The target is Nlp, a DNA-binding transcriptional regulator from an unclassified Candidatus Accumulibacter, possibly represented here by a single domain.

Target sequence: MEPADIQCALKKARTSQAEIARKLGVSPTTVTYVVTGKSTSRRIATAIAAATGLTLDVLWPGRYSTPKETA

The binder is a nanobody, and both chains are numbered sequentially rather than by an antibody scheme.

Starting nanobody: EVQLVESGGGLVQPGGSLRLSCTTSTSILRLDSMGWYRQAPGKQRELVASISKGGTTYYADSMKGRFTISRDNARNTVFLEMNNLTTEDTAVYYCNAEKSRGEYDIEDYWGQGTQVTVSS

Here is the predicted structure of the unmutated complex.
Amino acid sequence: MEPADIQCALKKARTSQAEIARKLGVSPTTVTYVVTGKSTSRRIATAIAAATGLTLDVLWPGRYSTPKETA
Amino acid sequence: EVQLVESGGGLVQPGGSLRLSCTTSTSILRLDSMGWYRQAPGKQRELVASISKGGTTYYADSMKGRFTISRDNARNTVFLEMNNLTTEDTAVYYCNAEKSRGEYDIEDYWGQGTQVTVSS
């Protein structure tokens, strides 16, 4: 999804990037970096996915694949 | 170069409790966050709980009220207390740390995982 679409999904869920930042105890700038794809943070991305009801792969295709299981 | 070592996993009956521990090789006050993820066979690794540098806790909705994350800064240790366990909680539990290394770089560090099995 494009950053603007992600921000719209947060608004439709009656929340915001600032609210996500508050819930996680991180700066709003860091949340913006994750939304725009400049940074990767599974913790922040997961919180956005939960808030919007969307999956990580819908929001950021291929960015947050499941890590390889044990050998 | 953060090393994470989990412990406290095991076999427990439904309705039981376990306490996981994760010790870091550096001061946890130098990390942006620590937390716990879990991964059941054939499923994606999912966030269970996190605690920020400032002490703000976050829980996945499905864990709310059953799991508690806490930390001991003096011992560089983060804990996950798990109560009212069900078979759906069976997974490998991974300790995670995030550390910023510049404006955009957020590094993830993972432990080797500890198995939690809930079975009658």

The site on the target includes the helical residues Lys23, Leu24, Tyr33, Arg42, Arg43 and Thr46, along with loop residues Gly25, Lys38 to Ser41, Thr66 and Pro67. All structures and binding effects described here are computed, not measured.

The first design is S33G/T56S/G102D/I106L. In the starting binder, Ser33 in CDR1 hydrogen-bonds to target Arg43, and Thr56 in CDR2 rests on target Leu24 and Gly25. In CDR3, Gly102 has no lasting contact and Ile106 only grazes the target. The modelled interface deteriorates. Binder Leu106 gains a backbone hydrogen bond to target Thr40, and binder Asp108 a salt bridge to target Arg42. The smaller Gly33 and Ser56 hardly reach their partners, however, which may outweigh those gains.

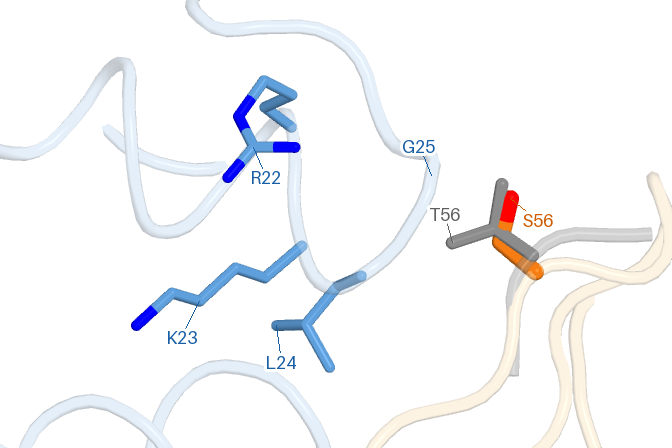
T56S near target Leu24 and Gly25, with the old side chain gray, the new one orange and the target's residues blue. Throughout, dashed lines are the polar contacts of just the one model drawn; the discussion ignores those that don't recur across predictions.

S33I/T56Q/T57D/Y58T changes the binder's Ser33 and Thr56 along with Thr57, which brushes target Lys23, and Tyr58, which lies against target Leu24 and Ala47. It is expected to be a much weaker binder. No reliable pose emerges, so no single swap can be blamed.

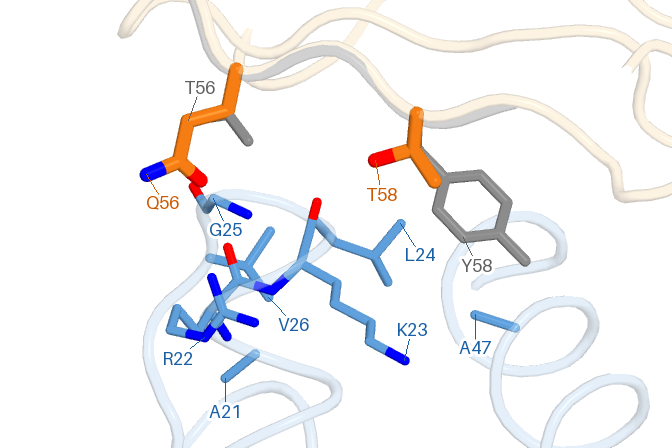
Y58T and T56Q overlaid on the earlier pose, near target Leu24, Gly25 and Ala47.

In S33Y/S52N/T56E/T57D, the binder's contacts with target Arg43 and Leu24 change together with Ser52, which sits against target Gly25. These swaps are predicted to destabilize the complex severely. The binding mode is uncertain, though larger side chains may crowd this region.

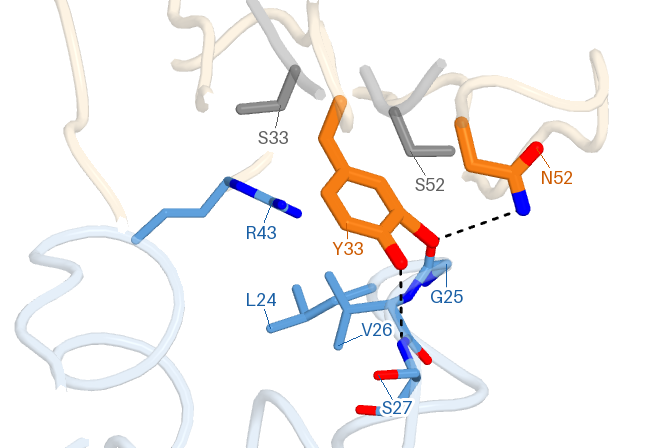
S33Y and S52N near target Gly25 and Arg43.

S33D/T56L puts an acid in place of the serine bonded to target Arg43, and a leucine in place of the threonine on target Leu24. The pair is expected to hurt badly. Both look chemically complementary, but the model cannot place the binder with confidence, so shape may matter as much as chemistry.

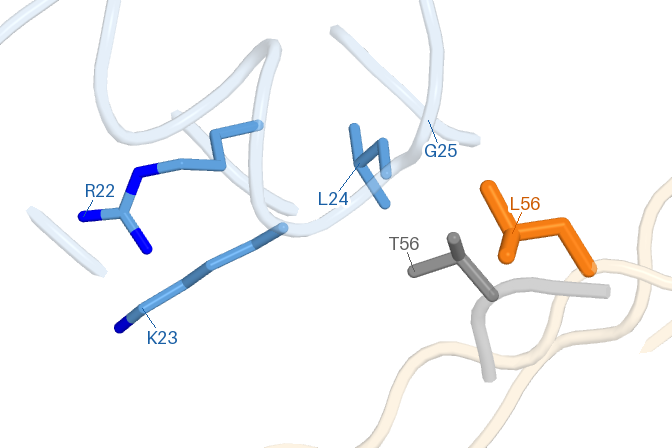
T56L beside target Leu24 and Gly25.

T56N/T57L alters only the two CDR2 threonines facing the target's Lys23 to Gly25 stretch. This design is expected to be a weaker binder. Its pose is unreliable, but polar asparagine may be a poor partner for target Leu24.

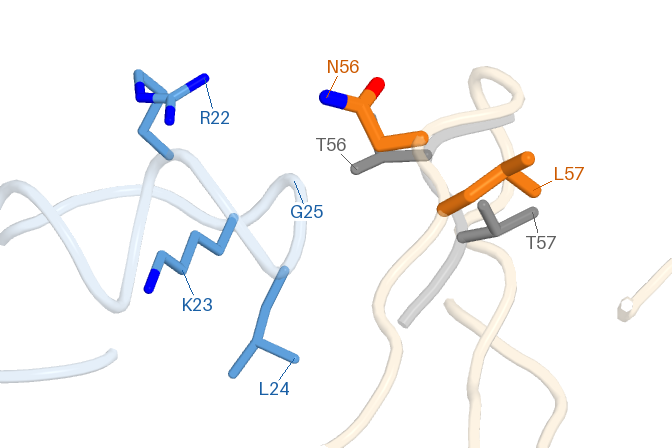
T56N and T57L alongside target Lys23, Leu24 and Gly25.

Next, S50G/S52H/T56S/I106G replaces the binder's Ser50, which leans on target Arg43, as well as Ser52 and Thr56 by target Gly25 and the lightly engaged Ile106. The modelled interface deteriorates sharply. With no settled pose, lost packing and crowding by histidine are both possible causes.

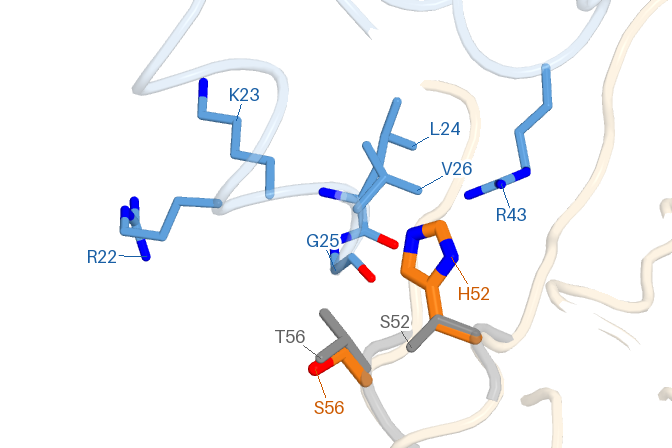
S52H and T56S overlaid on the earlier pose, near target Leu24, Gly25 and Arg43.

G54D/D108E changes one residue in CDR2 and one in CDR3, neither in steady contact with the target. The swaps are predicted to stabilize the complex, and this becomes the best design so far. Binder Glu108 packs against target Arg42 and forms a salt bridge with it, while binder Asp54 just skims target Gly25. Glutamate's extra methylene probably makes the arginine easier to reach, although the two swaps are not tested separately.

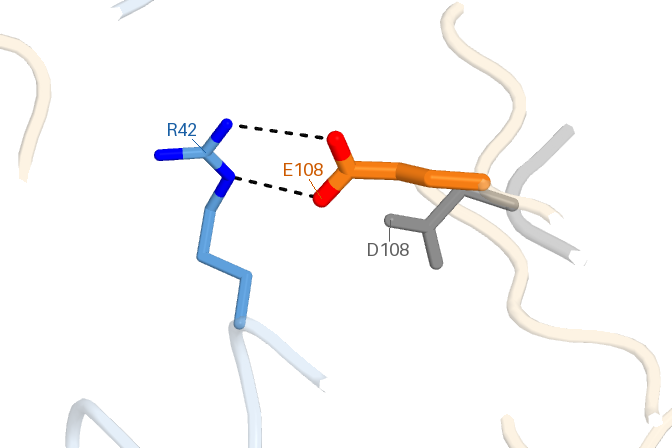
D108E beside target Arg42.

On that background comes D32E/S50N/S52T/E98Y. Binder Asp32 grazes target Arg43, while Ser50 and Ser52 contact target Arg43 and Gly25. Binder Glu98, in CDR3, hydrogen-bonds to target Ser41 and the backbone of Arg42 and Arg43. A much weaker binder is expected. There is no dependable pose, but tyrosine would be unlikely to reproduce the carboxylate's hydrogen bonds.

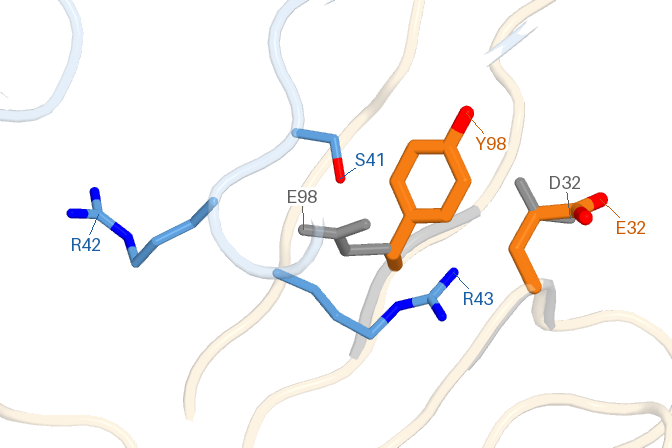
E98Y and D32E overlaid on the earlier pose, near target Ser41, Arg42 and Arg43.

T56V exchanges a hydroxyl for a methyl on the binder residue touching target Leu24 and Gly25. The swap is expected to help, and it is carried forward in the best design so far. Val56 retains that packing and adds a hydrogen bond from its backbone to target Arg43. Valine has nearly threonine's shape, so it probably fits the same space while offering the leucine a more hydrophobic surface.

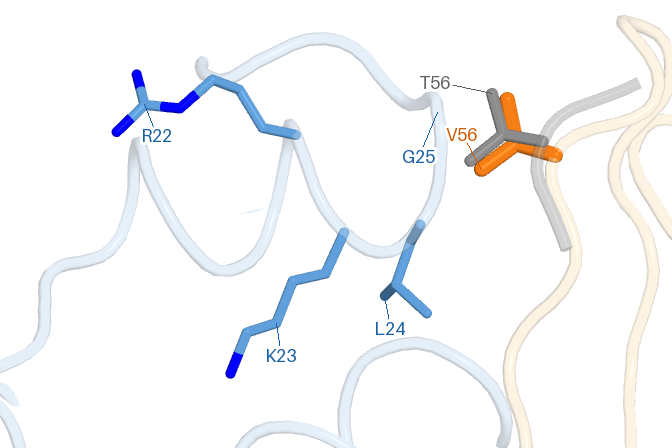
T56V next to target Leu24 and Gly25.

S33D/Y58L replaces the binder's serine against target Arg43 and its tyrosine against target Leu24 and Ala47. The modelled interface deteriorates greatly, leaving no trustworthy pose. Both designs containing Asp33 fare badly, but each includes another swap.

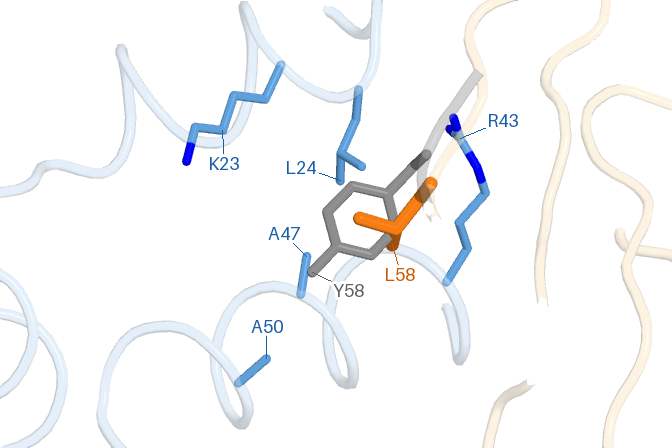
Y58L near target Leu24 and Ala47.

Y58D/K99L turns the same tyrosine into an acid and changes a CDR3 lysine that has no stable contact. This is predicted to destabilize the complex strongly. The binder's placement is too uncertain to reveal why.

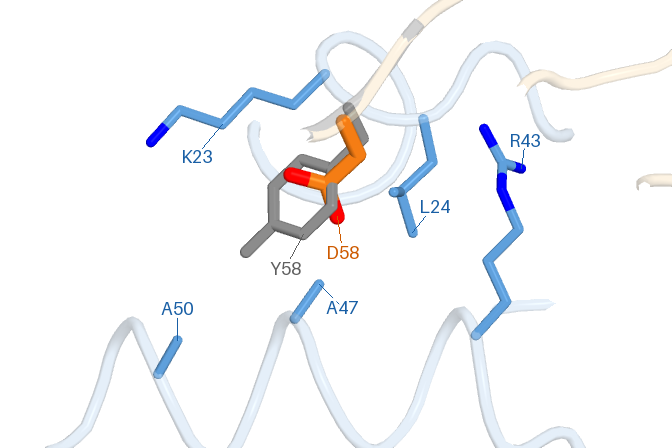
Y58D overlaid on the earlier pose, near target Lys23, Leu24 and Ala47.

Y58D/E103R pairs that tyrosine swap with a charge reversal at binder Glu103, which packs against and hydrogen-bonds to target Tyr33. The combination is expected to hurt considerably. The binder shifts, Asp58 only grazes target Val26 and Arg43, and Arg103 finds no steady partner. Two contacts are thus lost with little to replace them.

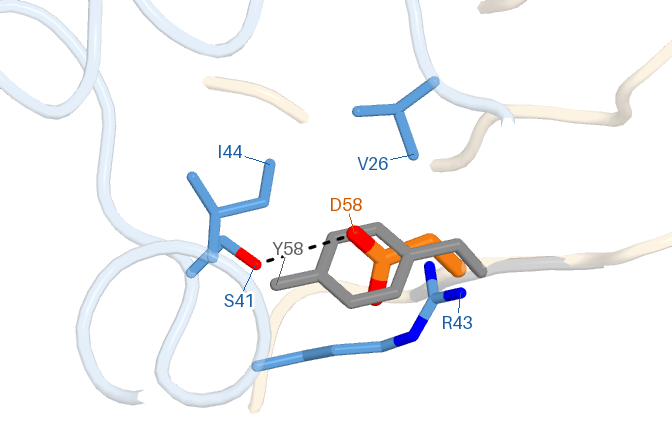
Y58D near target Val26 and Arg43, with the old binder overlaid on the new pose.

V56S makes the binder residue covering target Leu24 and Gly25 smaller and polar. The result is expected to be a far weaker binder. Ser56 has only faint contact with those residues and with target Arg43. Since this swap stands alone, it suggests that the position needs enough nonpolar bulk to reach the leucine.

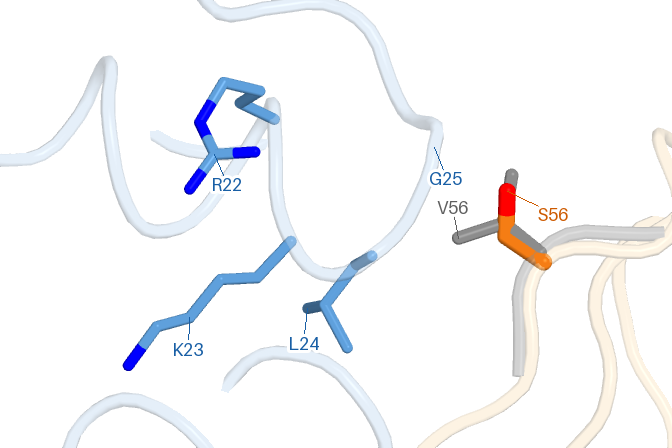
V56S beside target Leu24 and Gly25.

I28L/Y58D combines a conservative change at a CDR1 residue lacking steady contact with removal of the ring on target Leu24 and Ala47. The modelled interface deteriorates markedly. No convincing pose is available to explain it.

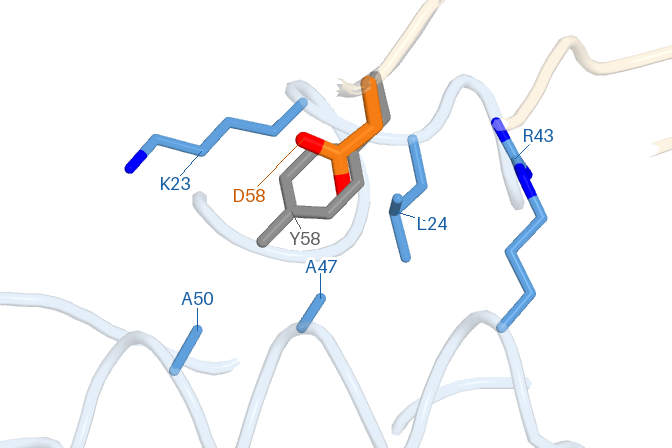
Y58D overlaid on the earlier pose, by target Lys23, Leu24 and Ala47.

I28L/D54G/Y58D/E103R changes the binder's noncontacting Ile28, its Tyr58 on target Leu24 and Ala47, and its Glu103 on target Tyr33. It also returns Asp54, which skims target Gly25, to glycine. The modelled interface improves, making this the best design so far. Binder Asp58 forms a salt bridge with target Lys23 and still packs against Leu24. Binder Arg103 only brushes target Tyr33, while Leu28 and Gly54 have no steady contacts.

The three other designs with Asp58 all retain Asp54, so restoring glycine may relieve repulsion between the acids or free the loop to meet the lysine. No design isolates that effect, and the gain belongs to the four swaps together.

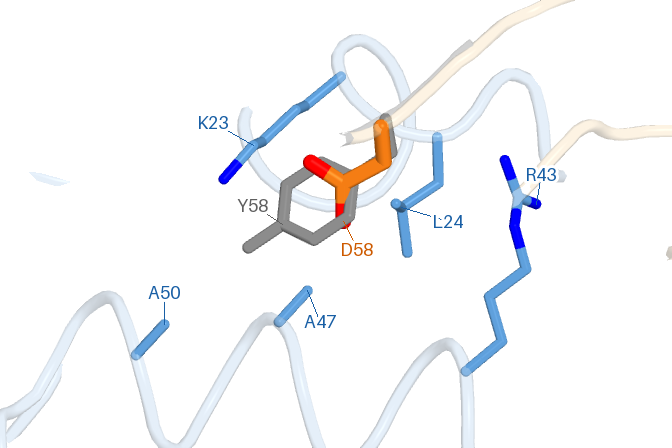
Y58D near target Lys23 and Leu24.

S33N/V56I enlarges the binder's serine against target Arg43 and its valine against target Leu24 and Gly25. It is predicted to destabilize the complex substantially. The pose is unresolved, and either position may lack room for the added atoms.

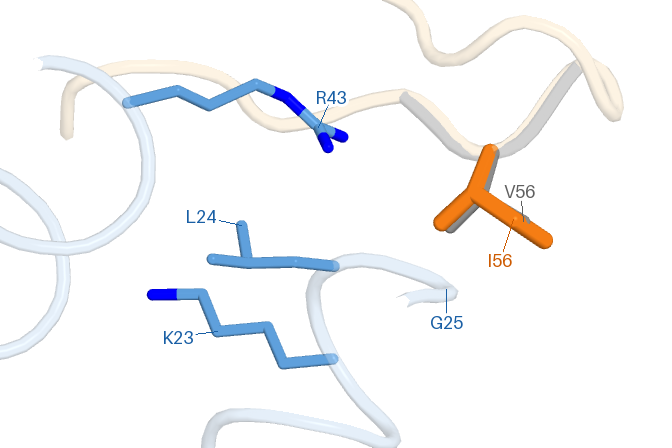
V56I overlaid on the earlier pose, near target Leu24, Gly25 and Arg43.

The best design overall carries I28L/T56V/Y58D/E103R/D108E relative to the start. It has a confidently modelled interface and is expected to be a much stronger binder.

Final nanobody: EVQLVESGGGLVQPGGSLRLSCTTSTSLLRLDSMGWYRQAPGKQRELVASISKGGVTDYADSMKGRFTISRDNARNTVFLEMNNLTTEDTAVYYCNAEKSRGRYDIEEYWGQGTQVTVSS

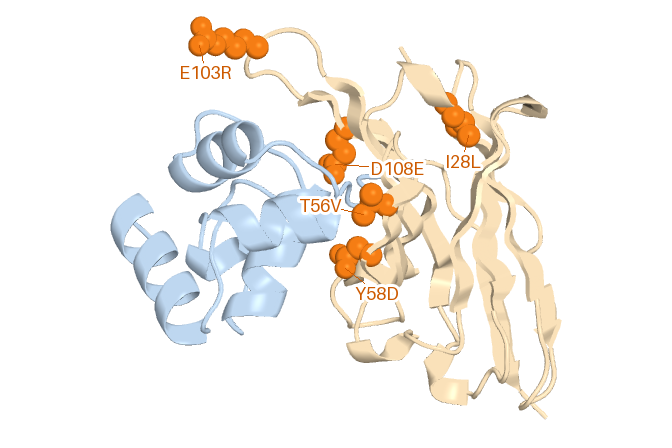
The whole final complex, with the target pale blue, the binder pale orange and side chains that differ from the start as orange spheres.

The predictions favor a binder that surrounds the target's Arg42 and Arg43 and covers its Leu24. Binder Glu108 supplies a long acidic side chain for target Arg42, which also packs against framework Tyr37 and Trp110. The binder's small Ser33 and Ser50 lie against target Arg43, and the carboxylate of its Glu98 holds target Ser41 and the adjoining backbone. Over target Leu24, binder position 56 does best with compact, hydrophobic valine. Binder Asp58 can pair with target Lys23, but is favored only together with Leu28, Gly54 and Arg103; otherwise tyrosine is the safer choice.

Around the edges, binder Tyr104 lays its ring on target Tyr33 and Lys38, while framework Leu47 and Arg45 meet target Thr46 and Thr66, respectively; none of these binder residues is varied. The clearest thing to avoid is serine at binder position 56. Larger residues there, and replacements for binder Ser33, Ser50, Ser52 or Glu98, appear only in designs predicted to be weaker, though always alongside other swaps.